The target is a Roadblock/LAMTOR2 domain-containing protein from Chloroherpeton thalassium: MLKNFSEAIALLDAHPSVTGVLLLDTEGLILGSSLSNQERSELLAPTYLSLMIDIYKHMNALDEIANQVCLVQSKQLVLIQPIYDIILVVYTEKKELDELQSKIKAAVSILKAIAQPEF

The starting binder is a 65-residue minibinder: MIRFKVKNESEFLKFKRVALKQYYKLAKKSGKSAKKALKELKKVLRFVIRSIFSGKSISYEIPEN

Predicted structure:
């Protein structure tokens, strides 16, 4: 059975701390979203992409891999994680993240199944 | 020509990857027209993913060279 973006988004959006989920590709195309404000999502997509590219580039120069970026903002946390050529963005409350990270791992597993390149 | 039938999200990502690879290959050769071609490619990609969300299947061909 084919997995879909909606399944991964719904898994995370059901978590009480999560206020939104955004999936992007490497060109900033929105692949899926739980956010009601489409215009704001379109505005912010290039920023998240640019941040991930810059961090990845700098970490790669140090022979390290960044698996997830957490932006601590005044009102929220924004967790950003690349999965092949998908970029997962999770908006969440400023709270303990241990249980949420477990849910993110499950969502990442779904997204990997969709995005994993063939031989 | 490389032909794609895109009916789901996994097939969309395969299509996108090949299409972008061809774009960057052509951009190396040509420079100027590559920027316009990228804008057009992004329009196509947006159309295809929106069509899949509405339950349609899209067939598309990508130049090889």
């Amino acid at each position: 059975m084919l997995k879909n973006f909606s399944e991964a988004i719904a898994l995370l959006d059901a978590h009480p701390s999560v206020t939104g989920v955004l999936l992007l590709d490497t060109e900033g195309l929105i692949l899926g979203s739980s956010l009601s404000n489409q215009e704001r999502s379109e505005l912010l997509a290039p920023t998240y992409l640019s941040l991930m590219i810059d961090i990845y580039k700098h970490m790669n120069a140090l022979d390290e891999i960044a698996n997830q970026v957490c932006l601590v903002q005044s009102k929220q946390l924004v967790l950003i994680q690349p999965i092949y050529d998908i970029i997962l963005v999770v908006y969440t409350e400023k709270k303990e993240l241990d249980e949420l990270q477990s849910k993110i791992k499950a969502a990442v597993s779904i997204l990997k199944a969709i995005a994993q390149p063939e031989f | 020509m490389i032909r794609f039938k895109v009916k789901n999200e996994s097939e969309f990502l395969k299509f996108k990857r090949v299409a972008l690879k061809q774009y960057y290959k052509l951009a190396k050769k040509s420079g100027k027209s590559a920027k316009k071609a990228l804008k057009e490619l992004k329009k196509v990609l947006r159309f295809v993913i929106r069509s899949i969300f509405s339950g349609k299947s899209i067939s598309y061909e990508i130049p090889e060279n």

The site on the target mixes hydrophobic residues, including Phe5, Leu29, Leu31, Ile86 and Ile114, with acidic ones such as Asp25, Glu27, Asp85 and Glu118. All structures and binding changes described here are computational predictions, not observations. Each design is built from and compared with the best so far, called the reference. Initially this is the starting binder, which has no reliable placement on the target.

## Design 1: positions 9 and 12

Changing Glu9 to Asp and Phe12 to Tyr, both in the binder's first helix, is expected to enhance affinity. A defined complex emerges. Asp9 hydrogen bonds to the target's Asn4 and the backbone from Lys3 to Phe5, and touches Leu2 and Ile114. Tyr12 rests on target Leu31 and hydrogen bonds to Asp25. Either substitution could be responsible, and both enter the reference.

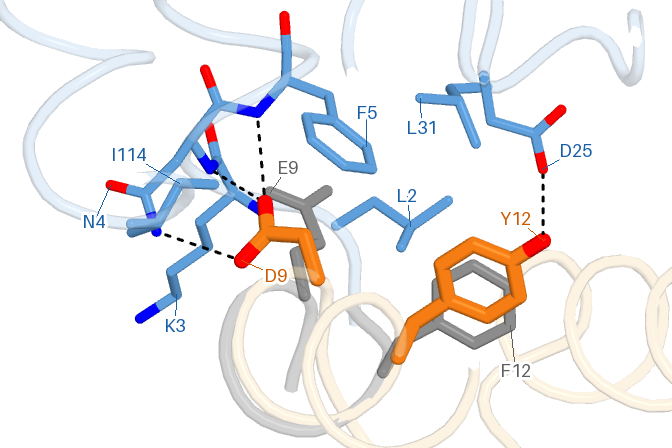
Glu9 to Asp and Phe12 to Tyr, with old side chains gray, new ones orange, and target residues including Asn4, Phe5, Asp25 and Leu31 blue. These views use one predicted model apiece and draw its polar contacts as dashes; the text follows the consensus of the predictions, so the two can differ.

## Design 2: positions 10, 17 and 42

With Ser10 to Trp, Arg17 to Tyr and Lys42 to Arg, the binder is predicted to bind far worse. Its placement becomes uncertain. In the reference, Arg17 forms a salt bridge with target Asp85 and hydrogen bonds to the Ala115 backbone. Tyrosine cannot supply that charge, and tryptophan may crowd the spot where Ser10 meets target Ile114.

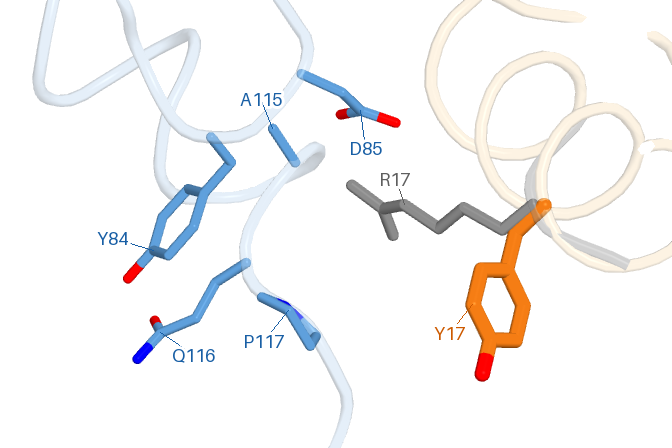
Arg17 to Tyr, overlaid on the reference pose near target Asp85 and Ala115.

## Design 3: positions 9 and 12

Asp9 to Tyr together with Tyr12 to Arg is expected to reduce affinity sharply. No dependable pose remains. A bulky ring probably cannot reproduce the short aspartate's hydrogen bonds to the target backbone, while arginine puts a charge where a ring lay against target Leu31.

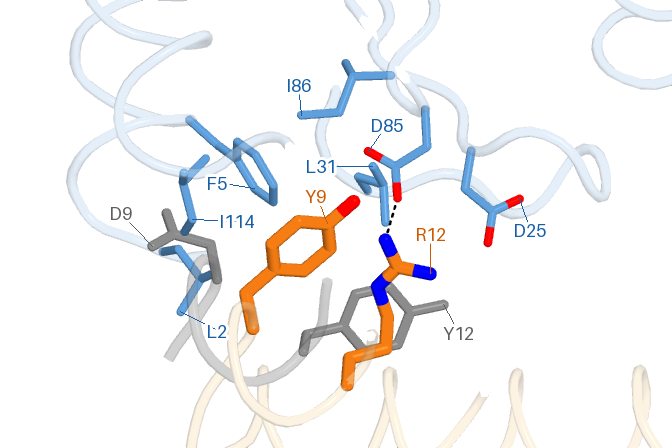
Asp9 to Tyr and Tyr12 to Arg near target Phe5, Asp25 and Leu31.

## Design 4: position 53

Phe53 to Gln, in the second helix, gives a design predicted to bind better. Phenylalanine touches target Leu2 and Leu31, whereas glutamine keeps only Leu2, and binder Arg46 also loses contact with target Leu29. These losses do not explain the gain, but as the sole substitution Gln53 earns the credit and is carried forward.

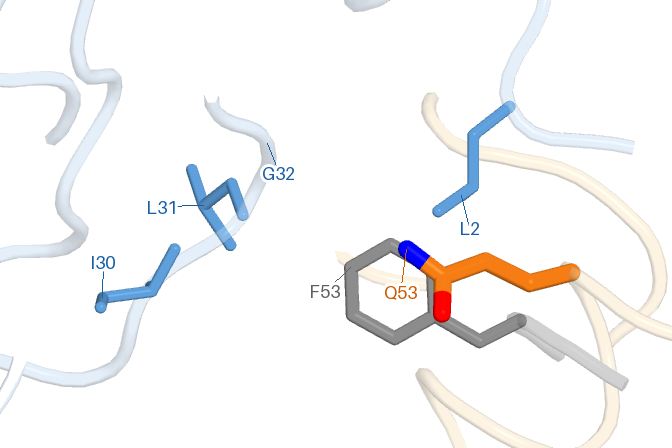
Phe53 to Gln beside target Leu2, Ile30 and Leu31.

## Design 5: positions 12, 20, 38 and 50

A large drop in predicted affinity follows Tyr12 to His, Leu20 to His, Leu38 to Ile and Arg50 to Phe. The complex is no longer well defined. Histidine may be a poorer partner than tyrosine for target Leu31. However, binder Leu20 and Leu38 both lie against target Glu27 in the reference, so the cause could be there too. Arg50 has no lasting target contact to lose.

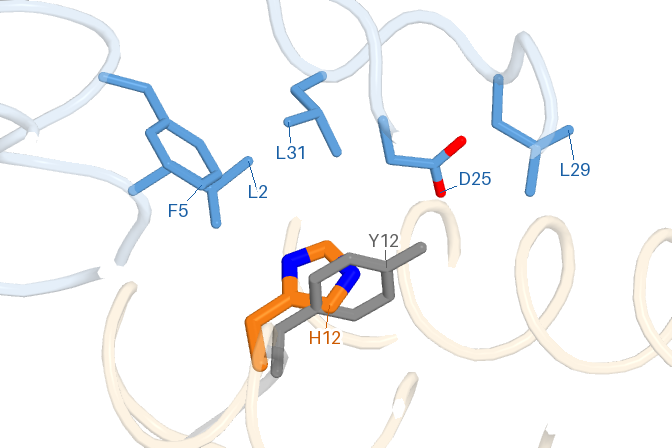
Tyr12 to His, overlaid on the reference pose near target Asp25, Leu29 and Leu31.

## Design 6: positions 12 and 49

Returning Tyr12 to Phe while changing Ile49 to Leu is expected to enhance affinity. Phe12 gives up the hydrogen bond to target Asp25 and settles against Leu29. Leu49 packs against target Leu31, which isoleucine only grazed, suggesting a better hydrophobic fit.

Elsewhere, binder Lys16 gains a salt bridge to target Asp25, Ser10 a hydrogen bond to the Ile114 backbone, and Tyr24 one to Glu27, while some contacts with the target's N-terminus disappear. This design becomes the reference.

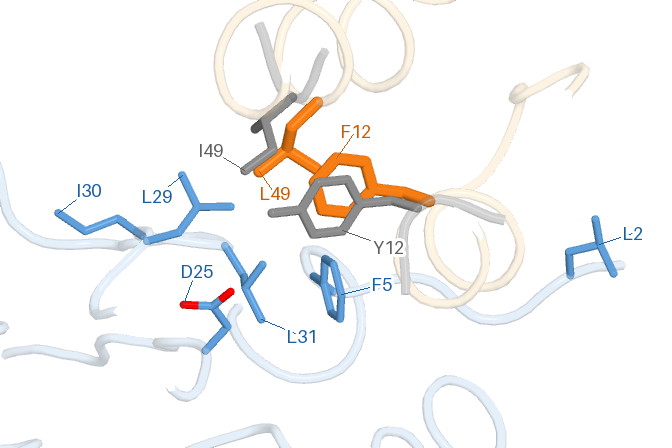
Tyr12 to Phe and Ile49 to Leu near target Asp25, Leu29 and Leu31.

## Design 7: positions 13 and 17

The design combining Leu13 to Trp and Arg17 to Val is predicted to bind much worse. It has no convincing pose. Leu13 normally nestles among target Phe5, Leu31, Ile86, Ile114 and Ala115, a hydrophobic pocket that may be too small for tryptophan. Valine also removes the charge that pairs with target Asp85.

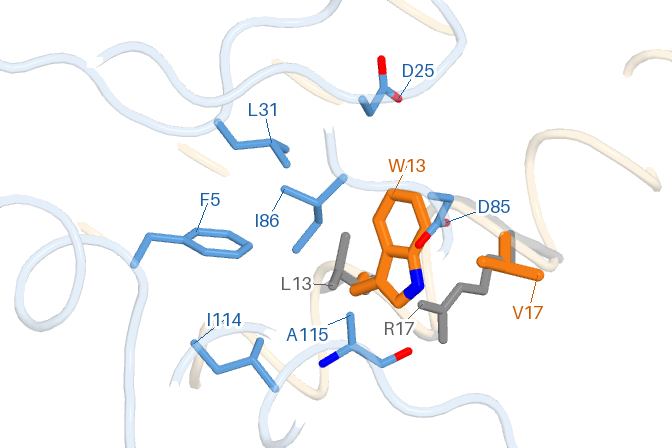
Leu13 to Trp and Arg17 to Val, overlaid on the reference pose near target Phe5, Asp85 and Ile86.

## Design 8: positions 12, 13, 17 and 49

Phe12 to Trp, Leu13 to Ile, Arg17 to Gln and Leu49 to Val are together expected to reduce affinity greatly. Again the binder cannot be placed reliably. The hydrophobic positions stay hydrophobic but change shape, which may spoil their fit around target Leu29 and Leu31. Glutamine can hydrogen bond but cannot form a salt bridge with target Asp85.

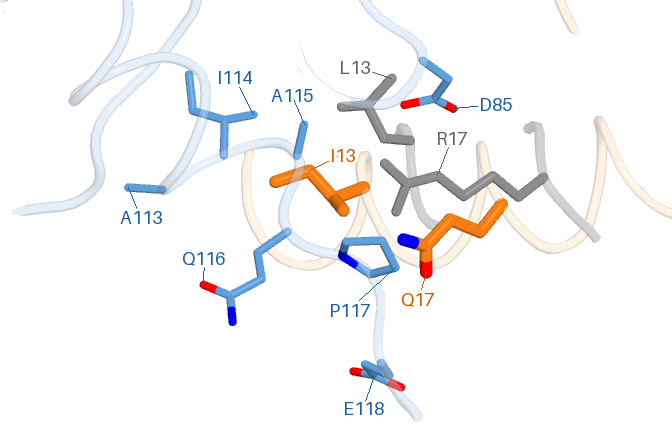
Leu13 to Ile and Arg17 to Gln, overlaid on the reference pose near target Asp85, Ile114 and Ala115.

## Design 9: positions 10 and 14

Ser10 to Lys with Lys14 to Arg leaves predicted affinity about the same. Lys10 still touches target Ile114, though without serine's backbone hydrogen bond. Arg14 preserves the salt bridge to target Glu118, so either basic residue seems adequate there. The reference stands.

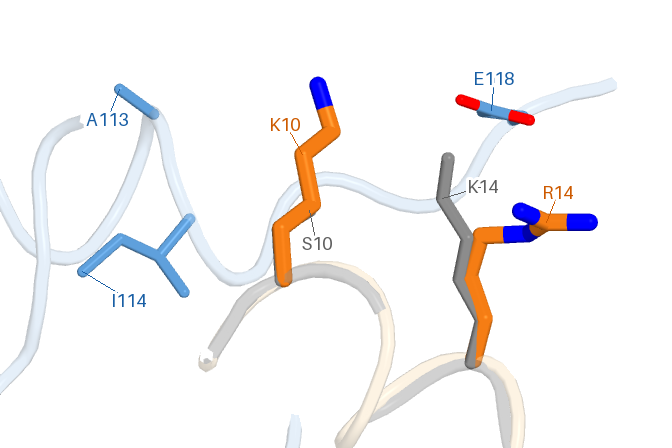
Ser10 to Lys and Lys14 to Arg near target Ile114 and Glu118.

## Design 10: positions 14, 24, 33 and 37

After Lys14 to Arg, Tyr24 to Lys, Ser33 to Asp and Ala37 to Ile, the binder is predicted to bind better. Lys24 replaces tyrosine's hydrogen bond and packing at target Glu27 with a salt bridge, a plausible source of the gain. Arg14 lies against target Glu118, here without a salt bridge, and binder positions 33 and 37 make no persistent target contact. All four substitutions are kept, their separate effects unknown.

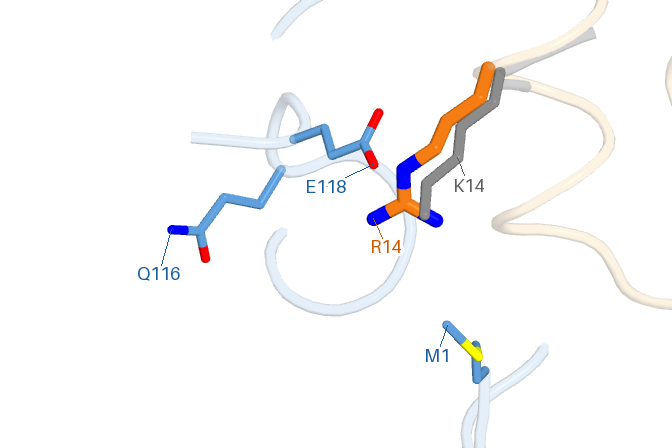
Lys14 to Arg near target Gln116 and Glu118.

## Design 11: positions 10 and 45

Pairing Ser10 to Lys with Leu45 to Arg is expected to reduce affinity. Leu45 only brushes target Leu29, while arginine packs against Glu27 and Leu29 and forms a salt bridge with Asp25. However, binder position 10 and Lys42 lose their hydrogen bonds to the backbone of target Ile114 and Glu27, respectively. The new charge pair apparently fails to compensate, perhaps because binder Lys16 already engages that aspartate.

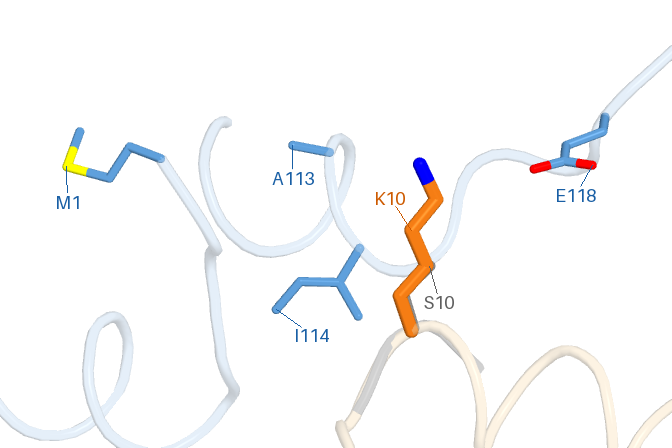
Ser10 to Lys near target Ala113 and Ile114.

## Design 12: positions 9 and 13

Predicted binding is far worse with Asp9 to Ile and Leu13 to Val. No clear pose survives. Isoleucine's side chain cannot hydrogen bond to the backbone of target Phe5, and the shorter valine may underfill the pocket by target Ile86 and Ile114.

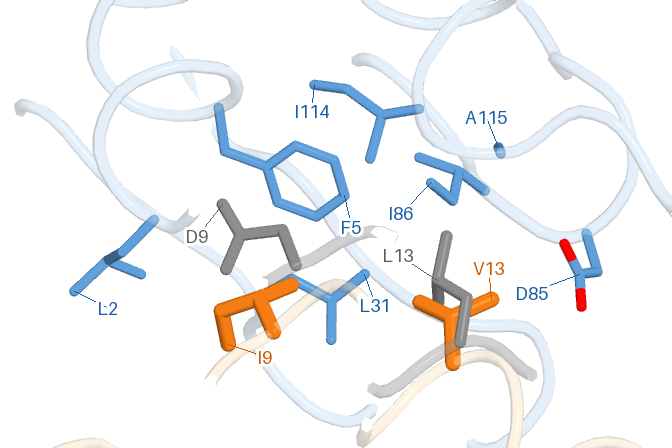
Leu13 to Val and Asp9 to Ile near target Phe5, Ile86 and Ile114.

## Design 13: positions 9 and 53

Asp9 to Val plus Gln53 to Met is expected to reduce affinity severely. The binding mode becomes unresolved. In the current reference, Asp9 hydrogen bonds to the backbone of target Phe5, and Gln53 to that of Leu31. Hydrophobic replacements probably leave these backbone groups without good partners.

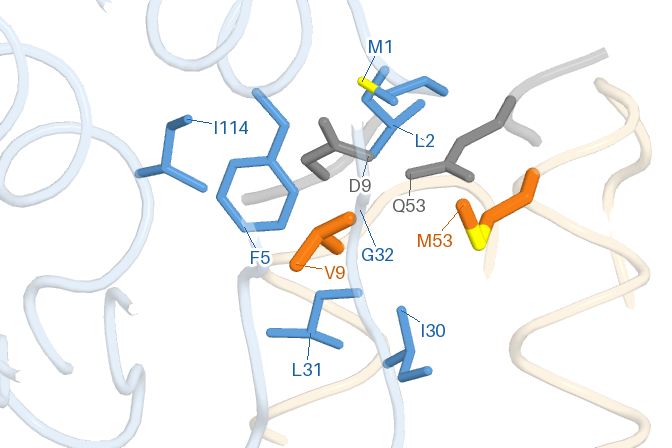
Asp9 to Val and Gln53 to Met near target Phe5 and Leu31.

## Design 14: positions 16 and 45

Substituting Lys16 to Leu and Leu45 to Trp yields a design predicted to bind far worse. Its position on the target is uncertain. Lys16 bridges target Asp25 and Asp85, and leucine would leave a nonpolar group beside these acids. Tryptophan may also be too bulky near target Leu29.

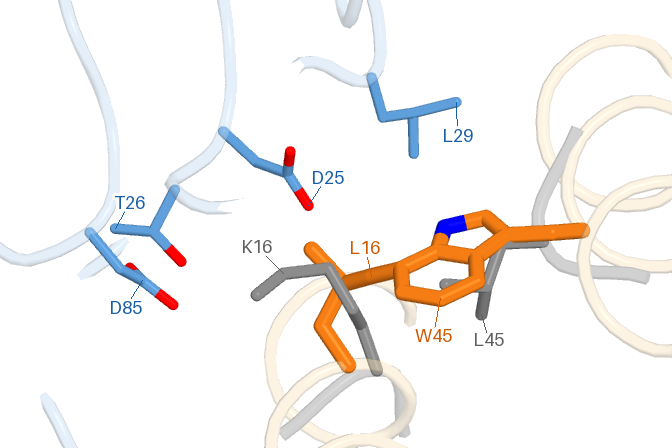
Lys16 to Leu and Leu45 to Trp, overlaid on the reference pose near target Asp25, Leu29 and Asp85.

## Design 15: positions 10, 20, 42 and 54

Little change in affinity is expected from Ser10 to Lys, Leu20 to Val, Lys42 to Arg and Ser54 to Glu. Val20 and Arg42 maintain the existing contacts with target Glu27, and Glu54 makes no steady contact. Position 10 again loses its hydrogen bond, while binder Arg46 gains a salt bridge to target Glu42, which may offset it. None of these substitutions is adopted.

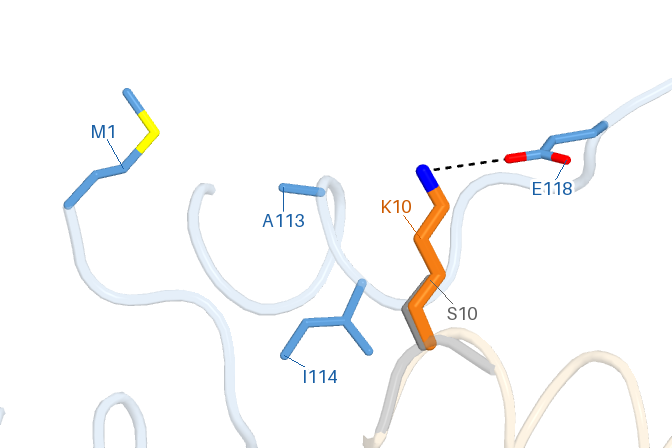
Ser10 to Lys near target Ile114 and Glu118.

## Design 16: positions 20, 57 and 65

Leu20 to Val, Ser57 to Glu and Asn65 to Ala are expected to enhance affinity. Val20 sits against target Glu27 as leucine does, and the two loop positions have no lasting target contact. Binder Leu13 regains contact with target Leu31, hinting at slightly closer seating, but the contacts do not reveal which substitution helps. All three join the reference.

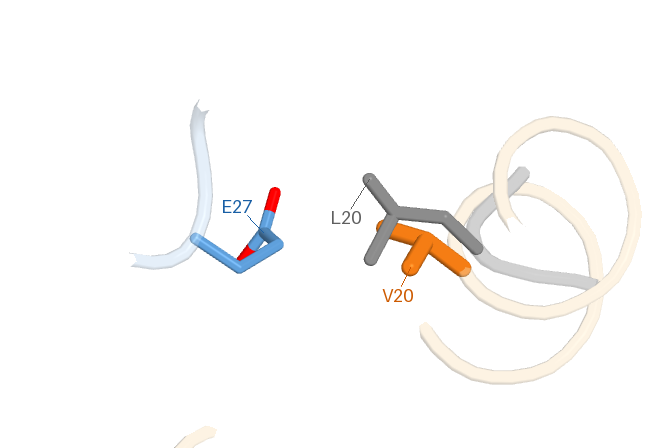
Leu20 to Val beside target Glu27.

## Design 17: positions 16, 44 and 45

With Lys16 to Ser, Val44 to Ala and Leu45 to Arg, predicted binding is essentially unchanged. Ser16 loses the salt bridges to target Asp25 and Asp85, but Arg45 pairs with Asp25 and may be standing in for the lysine. Binder Leu49 gains contact with target Leu29, while Leu13 loses target Leu31 and Lys42 its bond to the Glu27 backbone. Position 44 stays off the interface. The reference is retained.

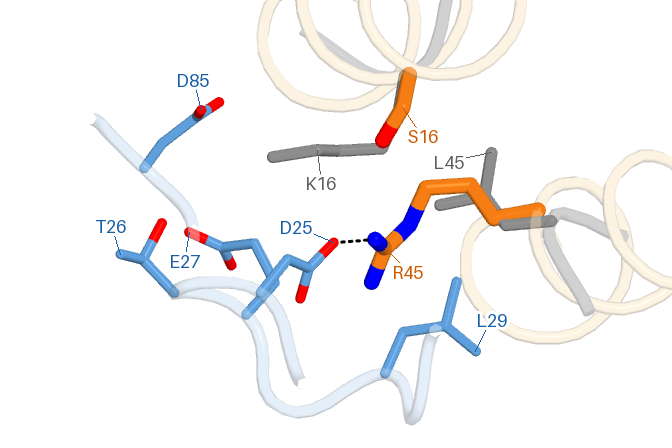
Lys16 to Ser and Leu45 to Arg near target Asp25, Glu27 and Asp85.

## What the target favors

The best overall is design 16, which has a well-defined interface and is predicted to bind far better than the starting binder: MIRFKVKNDSEFLRFKRVAVKQYKKLAKKSGKDAKKILKELKKVLRFVLRSIQSGKEISYEIPEA

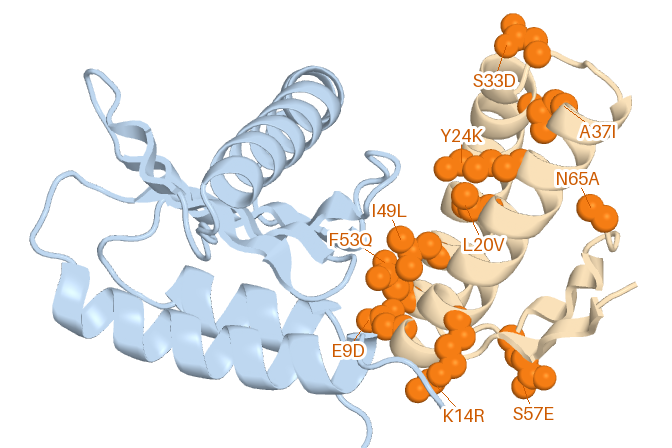
The final complex, with the target pale blue, the binder pale orange, and side chains that differ from the start as orange spheres.

The predictions favor a closely fitted hydrophobic center: binder Leu13 in the pocket around target Phe5, Ile86 and Ile114, with Phe12 and Leu49 covering the Leu29 and Leu31 patch. Around it they favor positive charges, pairing binder Arg14 with target Glu118, Lys16 with Asp25 and Asp85, Arg17 with Asp85, Lys24 with Glu27, and Arg46 with Glu42. Binder Asp9, Ser10, Lys42 and Gln53 hydrogen bond to the target backbone, although position 10 can tolerate lysine. Position 20 accepts leucine or valine.

The predictions argue against hydrophobic residues at binder position 9, reshaping Leu13, neutralizing Arg17, and leaving target Asp25 without a basic partner. Since those changes always come in combination, these cautions remain inferences. The clearest single lesson is at position 53, where glutamine is predicted to bind better than phenylalanine.